# Shaping a nanobody against the motility quorum-sensing regulator

The nanobody covers a mostly helical surface on the motility quorum-sensing regulator from Pseudomonadota. Small and hydrophobic side chains make up much of this patch, alongside polar groups that include an aspartate and a serine.

Target sequence: MEKRTPHTRLHIVQGLVAAGKVKATNTALNGADDLGLTFDDMCSAILGLTAADFFKSMTTYNDHTVWQDVYRPKLSCGDVYLKLTVSNGVLIVSFKEK

Starting nanobody: QWQLVESGGGLVQAGGSLRLSCTASGFILANHHMGWYRQTAGNEREWVAFIFTNSVTYYADSVKGRFTISRDNAKNTVYLQMNSLKPEDTAVYYCAALSSRTFEILHWGQGTPVTVSS

A model of the two together, with the target as the first chain:
């Protein structure tokens, strides 16, 4: 399933990250590493997001009750596809070149 | 022993300014990301401003254009310059130091109260 509105408001996502309530999957860490970026850089990218960076929200393949928000920020390394989900904190699910 | 001590809070009229300071002892502030947070009674602490070790800054929407975070690594101190203060800025203000490797909050300050009167 997809929708054109964020599942979690951006200011809530950013507040969780700024409070240290953020983690990344191995997939996201590897994707960032391929771009020469660290976990810290992924956190910085999220804090720098604007509403204009939002692309779509979508459910996971295996669980249609779990929503993921996708952003496409322009970073110094290039255009990025950033996917995250929110539960107790922010989980960065994917971070890769667009 | 790691310590963060906030100072500079107080009572100020709406439209006024305050400068908060947060001085670290027992660790090198320059090696940490630093944040300012605030808390009102009965609510969770909310993020206000953030400064990375490379001096890049970010702000919550409610304070953009009015507040400025900065650091002086020689004094082991981070600052929050608060301009155009509003009654809704009334809170206890806290600084925190975060790991630049894990992005975890390592230490909280004890807080400095700010009251903005109308």
């Amino acid at each position: 399933m997809e929708k054109r509105t964020p599942h979690t408001r951006l200011h809530i996502v950013q507040g969780l990250v700024a409070a240290g309530k953020v983690k990344a999957t191995n997939t996201a860490l590897n994707g960032a590493d391929d771009l020469g970026l660290t976990f810290d850089d992924m956190c910085s990218a999220i804090l720098g997001l604007t509403a204009a960076d939002f692309f779509k929200s979508m459910t996971t393949y295996n669980d249609h009750t779990v929503w993921q928000d996708v952003y496409r920020p322009k970073l110094s390394c290039g255009d990025v596809y950033l996917k995250l989900t929110v539960s107790n904190g922010v989980l960065i699910v994917s971070f890769k070149e667009k | 022993q790691w310590q963060l001590v906030e100072s500079g809070g107080g009572l100020v009229q709406a439209g006024g300014s305050l400068r908060l300071s947060c001085t670290a002892s027992g660790f090198i502030l320059a090696n940490h990301h630093m944040g300012w947070y605030r808390q009102t009674a009965g609510n969770e602490r909310e993020w206000v401003a953030f400064i990375f070790t490379n001096s890049v800054t970010y702000y919550a929407d409610s304070v953009k254009g009015r507040f400025t975070i900065s650091r002086d690594n020689a004094k082991n101190t981070v600052y929050l310059q608060m301009n155009s203060l509003k009654p809704e800025d009334t809170a206890v203000y806290y600084c925190a130091a975060l790991s630049s490797r894990t992005f975890e909050i390592l230490h909280w300050g004890q807080g400095t109260p700010v009251t903005v009167s109308s």

Residues are numbered sequentially along each chain, not by an antibody scheme. One side of the target's patch runs from Gln14 to Val22, the other from Phe39 to Gly48. The nanobody meets it with His33 in CDR1, Phe50, Phe52 and Tyr58 in CDR2, Phe103 and Ile105 in CDR3, and the framework residues Tyr37 and Trp47.

All structures and binding effects described here are computed predictions rather than measurements. Each design makes one replacement in the nanobody and is compared with the reference, the best design so far, which is initially the starting sequence.

## The CDR loops across the helical surface

Phe103Met, in CDR3, is predicted to impair binding severely. The phenylalanine spans both sides of the patch, touching target Val17, Val22, Phe39, Asp40 and Cys43. Methionine keeps only Val17 and Cys43, and a new hydrogen bond between its backbone and that of target Gly20 apparently cannot make up for the lost ring.

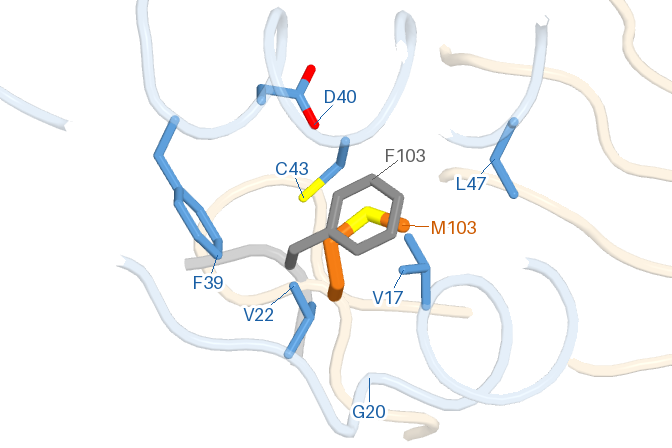
Phe103Met, with the old side chain in gray, the new one in orange and target residues, including Val17, Gly20 and Cys43, in blue. Throughout, dashed lines are the polar contacts of just the one model drawn; some don't hold up in repeat predictions, and the text doesn't count them.

In CDR2, Tyr58Val is predicted to impair binding greatly. Tyrosine hydrogen-bonds to the side chain and backbone of target Ser44 and rests against Leu47 and Gly48. The variant cannot be placed reliably, but a valine side chain has no means of making those hydrogen bonds.

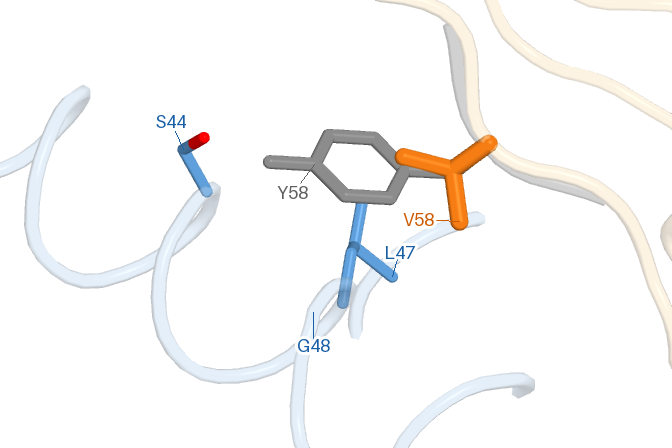
Tyr58Val, laid onto the reference pose beside target Ser44, Leu47 and Gly48.

Ile105Glu is predicted to impair binding by a wide margin. This CDR3 isoleucine makes a nonpolar contact with target Ala19. No dependable pose emerges for the glutamate design, though a charge would plausibly be a poor partner for alanine's methyl group.

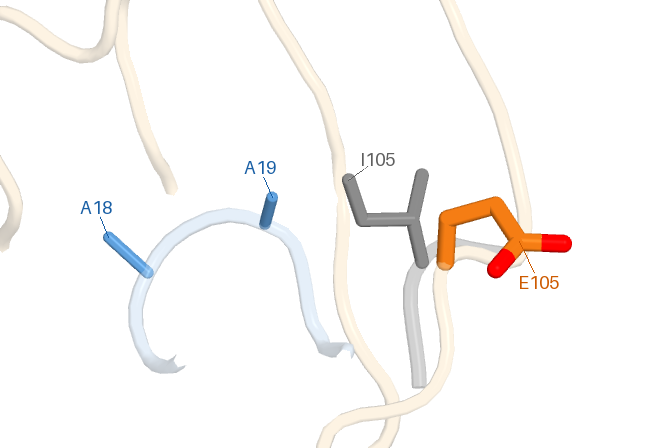
Ile105Glu, superimposed on the reference pose near target Ala18 and Ala19.

With Phe103Ile, the prediction is sharply impaired binding, and the variant's position on the target is uncertain. Isoleucine is hydrophobic but compact and branched near the backbone, so it probably cannot cover the stretch from target Val17 to Phe39 as the ring does.

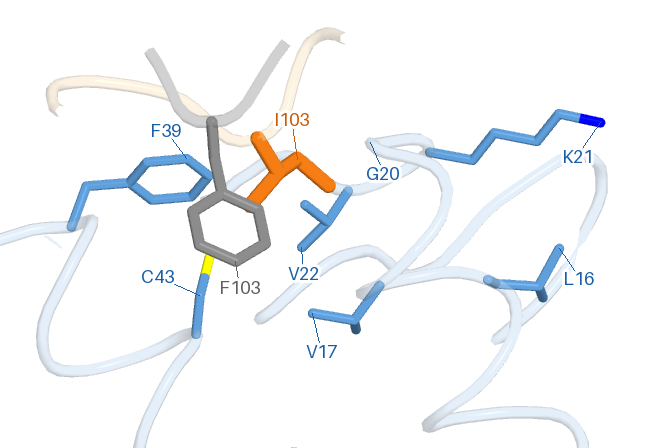
Phe103Ile, overlaid on the reference pose with target residues including Val17, Val22, Phe39 and Cys43.

The CDR1 replacement His33Tyr is predicted to impair binding strongly. Histidine lies against target Asp40 and hydrogen-bonds to it. Tyrosine can also donate a hydrogen bond, but its longer reach may not suit the spacing, an idea the variant's unreliable model cannot confirm.

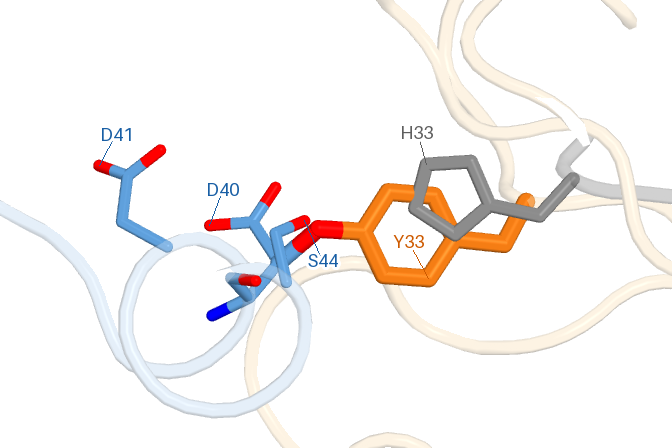
His33Tyr beside target Asp40, Asp41 and Ser44.

Ser100Val, in CDR3, is predicted to impair binding. Serine and valine both only graze target Asp40, while nanobody Phe103 gains contact with target Leu47. These contacts do not explain the loss.

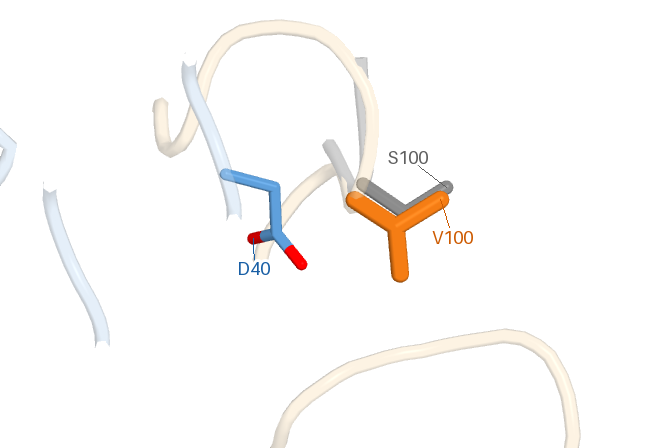
Ser100Val near target Asp40.

## Aromatic side chains around target Cys43 and Leu47

Phe103Leu is predicted to impair binding heavily. Its model is too uncertain to show what remains of the ring's contacts around target Val17, Phe39 and Cys43. Together with methionine and isoleucine, leucine suggests that hydrophobicity is insufficient here without a broad, flat face.

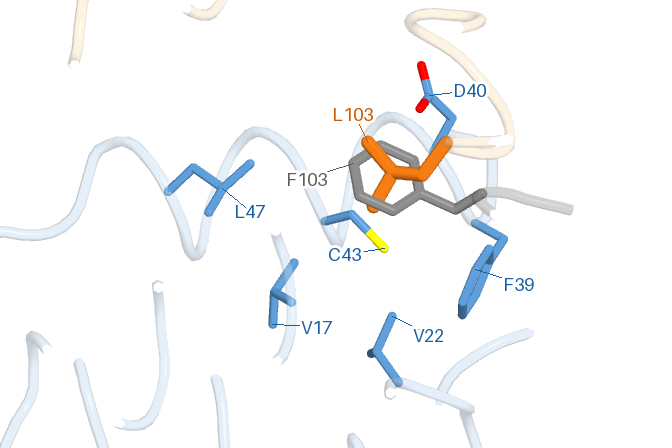
Phe103Leu among target Val17, Val22, Phe39, Asp40, Cys43 and Leu47.

Adding a hydroxyl in CDR2 through Phe52Tyr is predicted to impair binding severely. Phenylalanine sits against target Asp40, Ser44 and Leu47, whereas tyrosine gives up Asp40 and adds a hydrogen bond to the Ser44 backbone. Elsewhere, nanobody Phe50 loses target Ala18 and nanobody Phe103 gains target Leu47. Accommodating the hydroxyl may disturb the packing by more than its bond is worth.

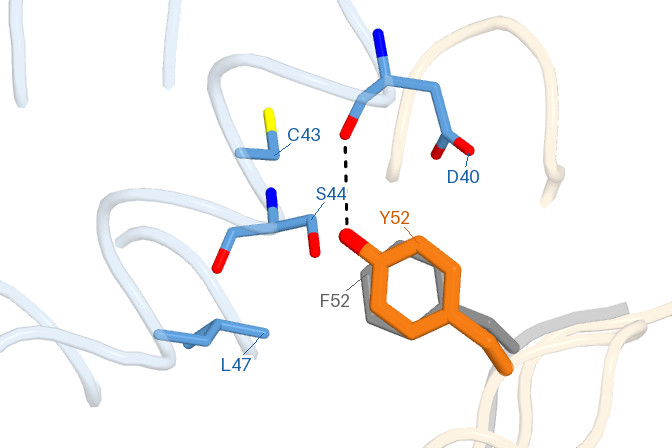
Phe52Tyr with target Asp40, Cys43, Ser44 and Leu47.

Phe103Trp is predicted to improve binding, and this design becomes the reference. Tryptophan retains the contacts with target Val17, Phe39, Asp40 and Cys43, although not with Val22. It gains no new partner in this model, so the benefit may come from a larger aromatic face covering the same surface more fully.

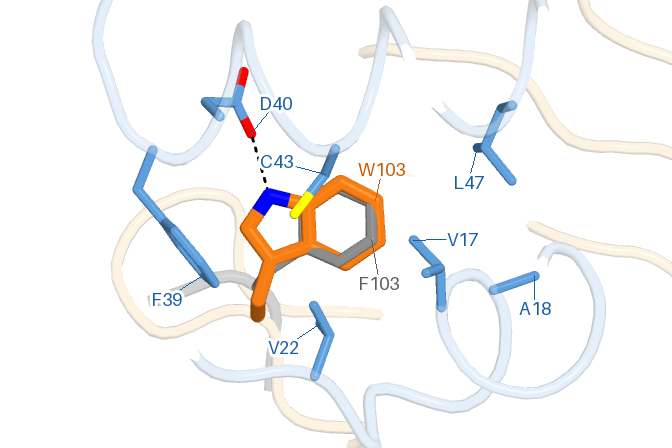
Phe103Trp among target residues including Val17, Phe39, Asp40 and Cys43.

## Hydrogen bonds at target Asp40, Ala18 and Ser44

With Trp103 carried forward, His33Lys is predicted to impair binding greatly. The reference histidine hydrogen-bonds to target Asp40. Lysine could in principle form a salt bridge there, yet it yields no trustworthy pose. As with tyrosine, the likely difficulty is matching histidine's short, well-defined reach.

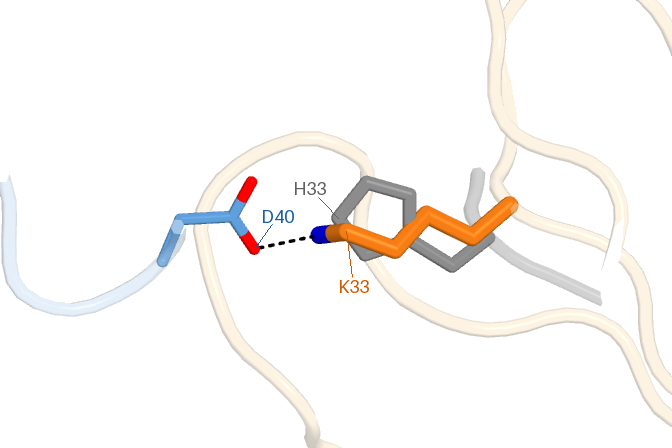
His33Lys beside target Asp40.

For Phe50Tyr in CDR2, binding is predicted to be strongly impaired. Both rings touch target Ala18 and Leu47, and tyrosine adds a hydrogen bond to the Ala18 backbone. Nanobody Trp103 also gains target Leu47, but nanobody Tyr58 loses its hydrogen bond to target Ser44. The extra hydroxyl seems to be accommodated at a neighbour's expense.

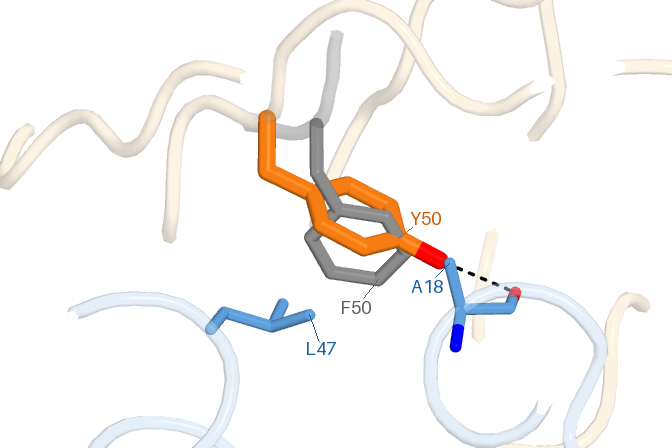
Phe50Tyr with target Ala18 and Leu47.

Tyr58Leu is predicted to impair binding sharply. In the current reference, tyrosine hydrogen-bonds to target Ser44 and lies along Ser44, Leu47 and Gly48. Leucine's placement is unresolved, but like valine it lacks a polar group, which points to a need for hydrogen bonding here.

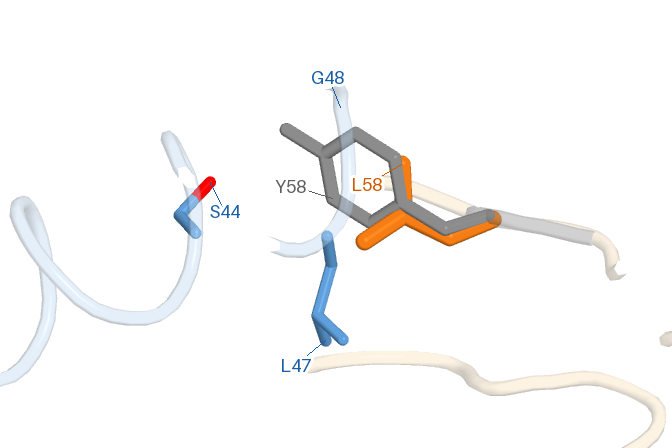
Tyr58Leu, laid onto the reference pose with target Ser44, Leu47 and Gly48.

A large impairment of binding is predicted for Leu98His in CDR3. Leucine only brushes target Ala18 and Gly20, while histidine presses against Ala18 and Ala19 and hydrogen-bonds to the Ala18 backbone. Meanwhile, nanobody Phe50 loses contact with that alanine. Histidine may crowd an occupied spot or pay a cost for burying its polar ring.

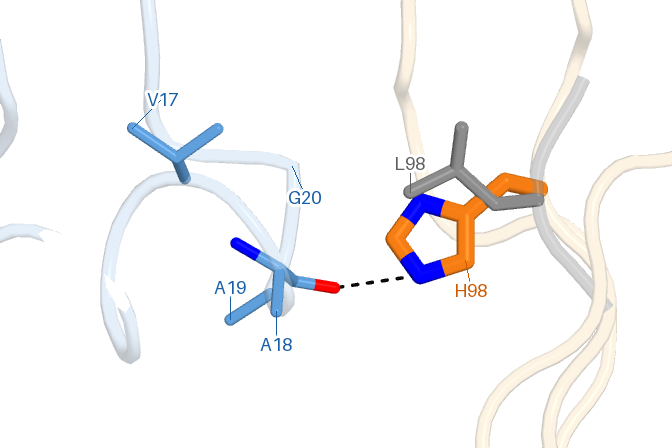
Leu98His beside target Val17, Ala18, Ala19 and Gly20.

Tyr58Ser is predicted to impair binding. Serine loses target Ser44 and Gly48 but still touches Leu47 and hydrogen-bonds to its backbone, and nanobody Trp103 picks up that leucine too. Keeping a polar link may be why serine costs less than valine or leucine at this position.

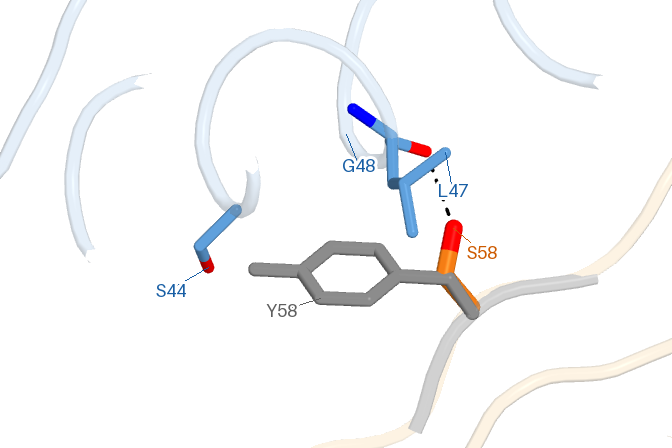
Tyr58Ser with target Ser44, Leu47 and Gly48.

## The CDR3 patch and the CDR2 flank

Trp103Arg is predicted to impair binding severely. Tryptophan covers target Val17, Phe39, Asp40 and Cys43, and the arginine design has no reliable pose to compare. Although Asp40 offers an opposite charge, its mostly nonpolar surroundings probably suit arginine poorly.

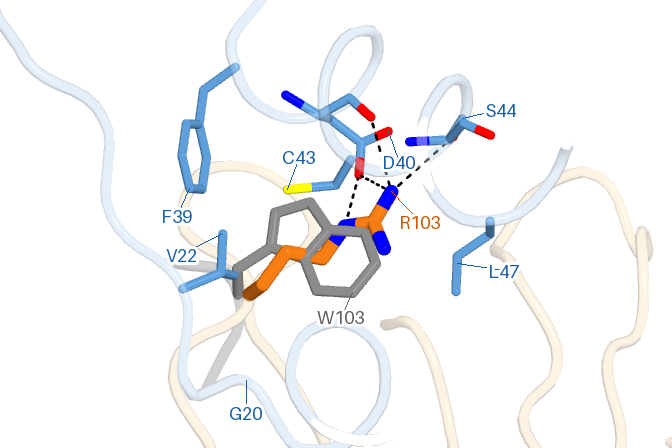
Trp103Arg among target residues including Val22, Phe39, Asp40 and Cys43.

The acidic replacement Trp103Glu is predicted to impair binding by a large margin. Its contacts cannot be assigned with confidence. Glutamate removes the aromatic face that covers target Val17 and Phe39, and it may also be repelled by Asp40.

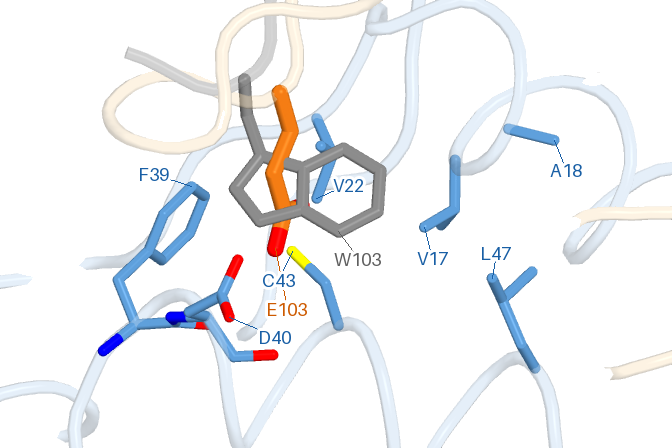
Trp103Glu, superimposed on the reference pose with target residues including Val17, Phe39, Asp40 and Cys43.

For Tyr58His, the prediction is improved binding, so His58 joins Trp103 in the reference. Histidine preserves tyrosine's hydrogen bond to target Ser44 and its packing against Ser44, Leu47 and Gly48, and adds hydrogen bonds to the backbones of Ser44 and Gly48. The smaller ring, with its two nitrogens, appears better placed to combine packing with polar contacts.

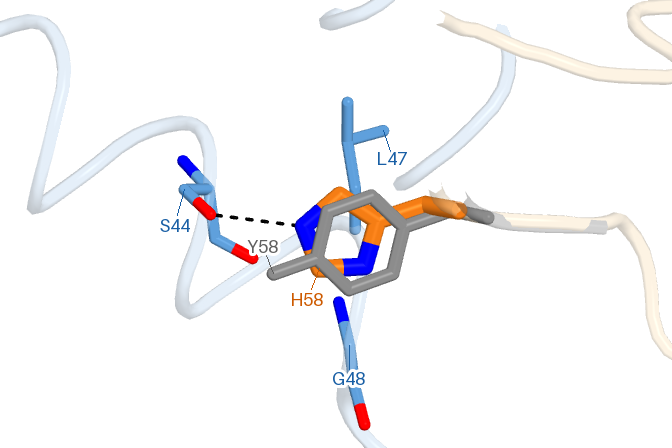
Tyr58His with target Ser44, Leu47 and Gly48.

Phe50Ile is predicted to leave binding essentially unchanged, and the reference keeps phenylalanine. The ring rests on target Ala18 and Leu47, whereas isoleucine makes only glancing contact with Leu47. Set beside the tyrosine result, this suggests that the position tolerates lost packing more readily than an added hydroxyl.

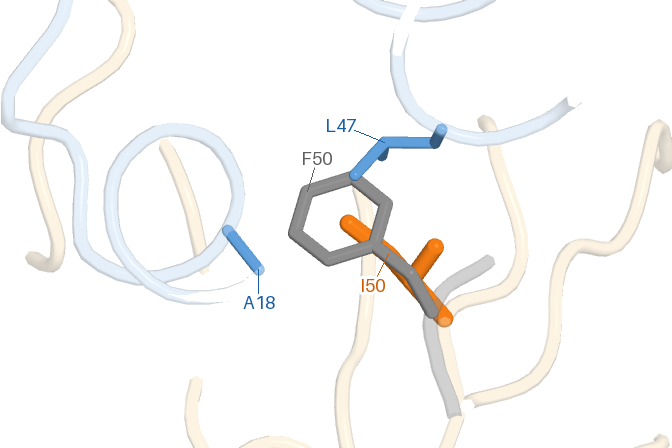
Phe50Ile with target Ala18 and Leu47.

Trp103Met is predicted to impair binding. In the reference containing His58, tryptophan hydrogen-bonds to the backbone of target Val17 and touches Val17, Gly20, Val22, Phe39, Asp40 and Cys43. Methionine loses that bond and the packing against Gly20 and Asp40. It forms a backbone-to-backbone hydrogen bond with Gly20, and nanobody Phe52 gains target Cys43, but these seem an incomplete substitute for the ring.

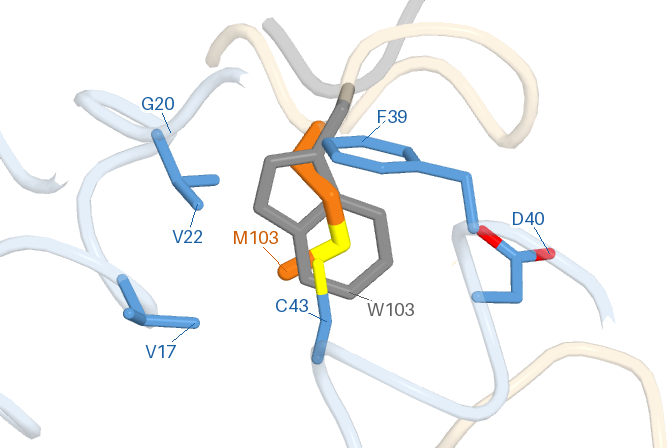
Trp103Met among target Val17, Gly20, Val22, Phe39, Asp40 and Cys43.

## The interface as a whole

The best design of the series carries Tyr58His and Phe103Trp. It is predicted to bind far better than the starting nanobody, and its interface is modelled with confidence.

Final nanobody: QWQLVESGGGLVQAGGSLRLSCTASGFILANHHMGWYRQTAGNEREWVAFIFTNSVTHYADSVKGRFTISRDNAKNTVYLQMNSLKPEDTAVYYCAALSSRTWEILHWGQGTPVTVSS

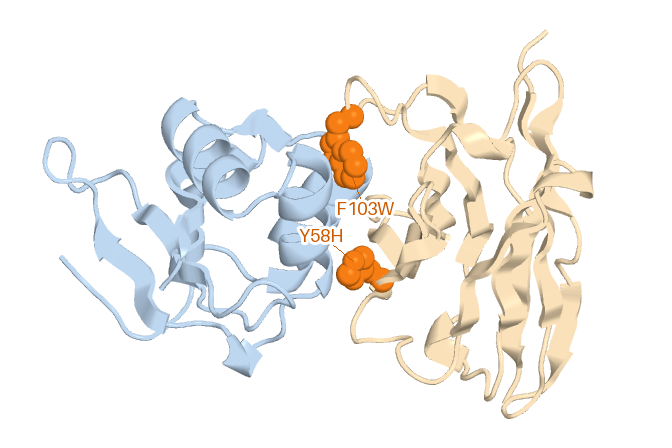
The final complex, with the target in pale blue, the nanobody in pale orange and the side chains changed by Tyr58His and Phe103Trp as orange spheres.

The predictions favor a broad aromatic side chain at nanobody position 103, preferably tryptophan, over target Val17, Val22, Phe39 and Cys43. At position 58 they favor a ring that can hydrogen-bond around target Ser44 and Gly48, with histidine the best of those tried. They also favor keeping His33 opposite target Asp40, Phe52 against target Ser44 and Leu47, and Ile105 on target Ala19. Position 50 accepts either nonpolar phenylalanine or isoleucine. Framework Tyr37 and Trp47 both contact target Ala18, but no replacement tests their importance.

The choices to avoid are aliphatic or charged side chains at nanobody position 103, aliphatic or very small ones at 58, longer ones at 33, glutamate at 105 and valine at 100. Tyrosine at 50 or 52 and histidine at 98 are also disfavored, even though each adds a hydrogen bond to the target's backbone. On this surface, the predictions favor a new hydrogen bond when the packing and polar contacts around it are preserved.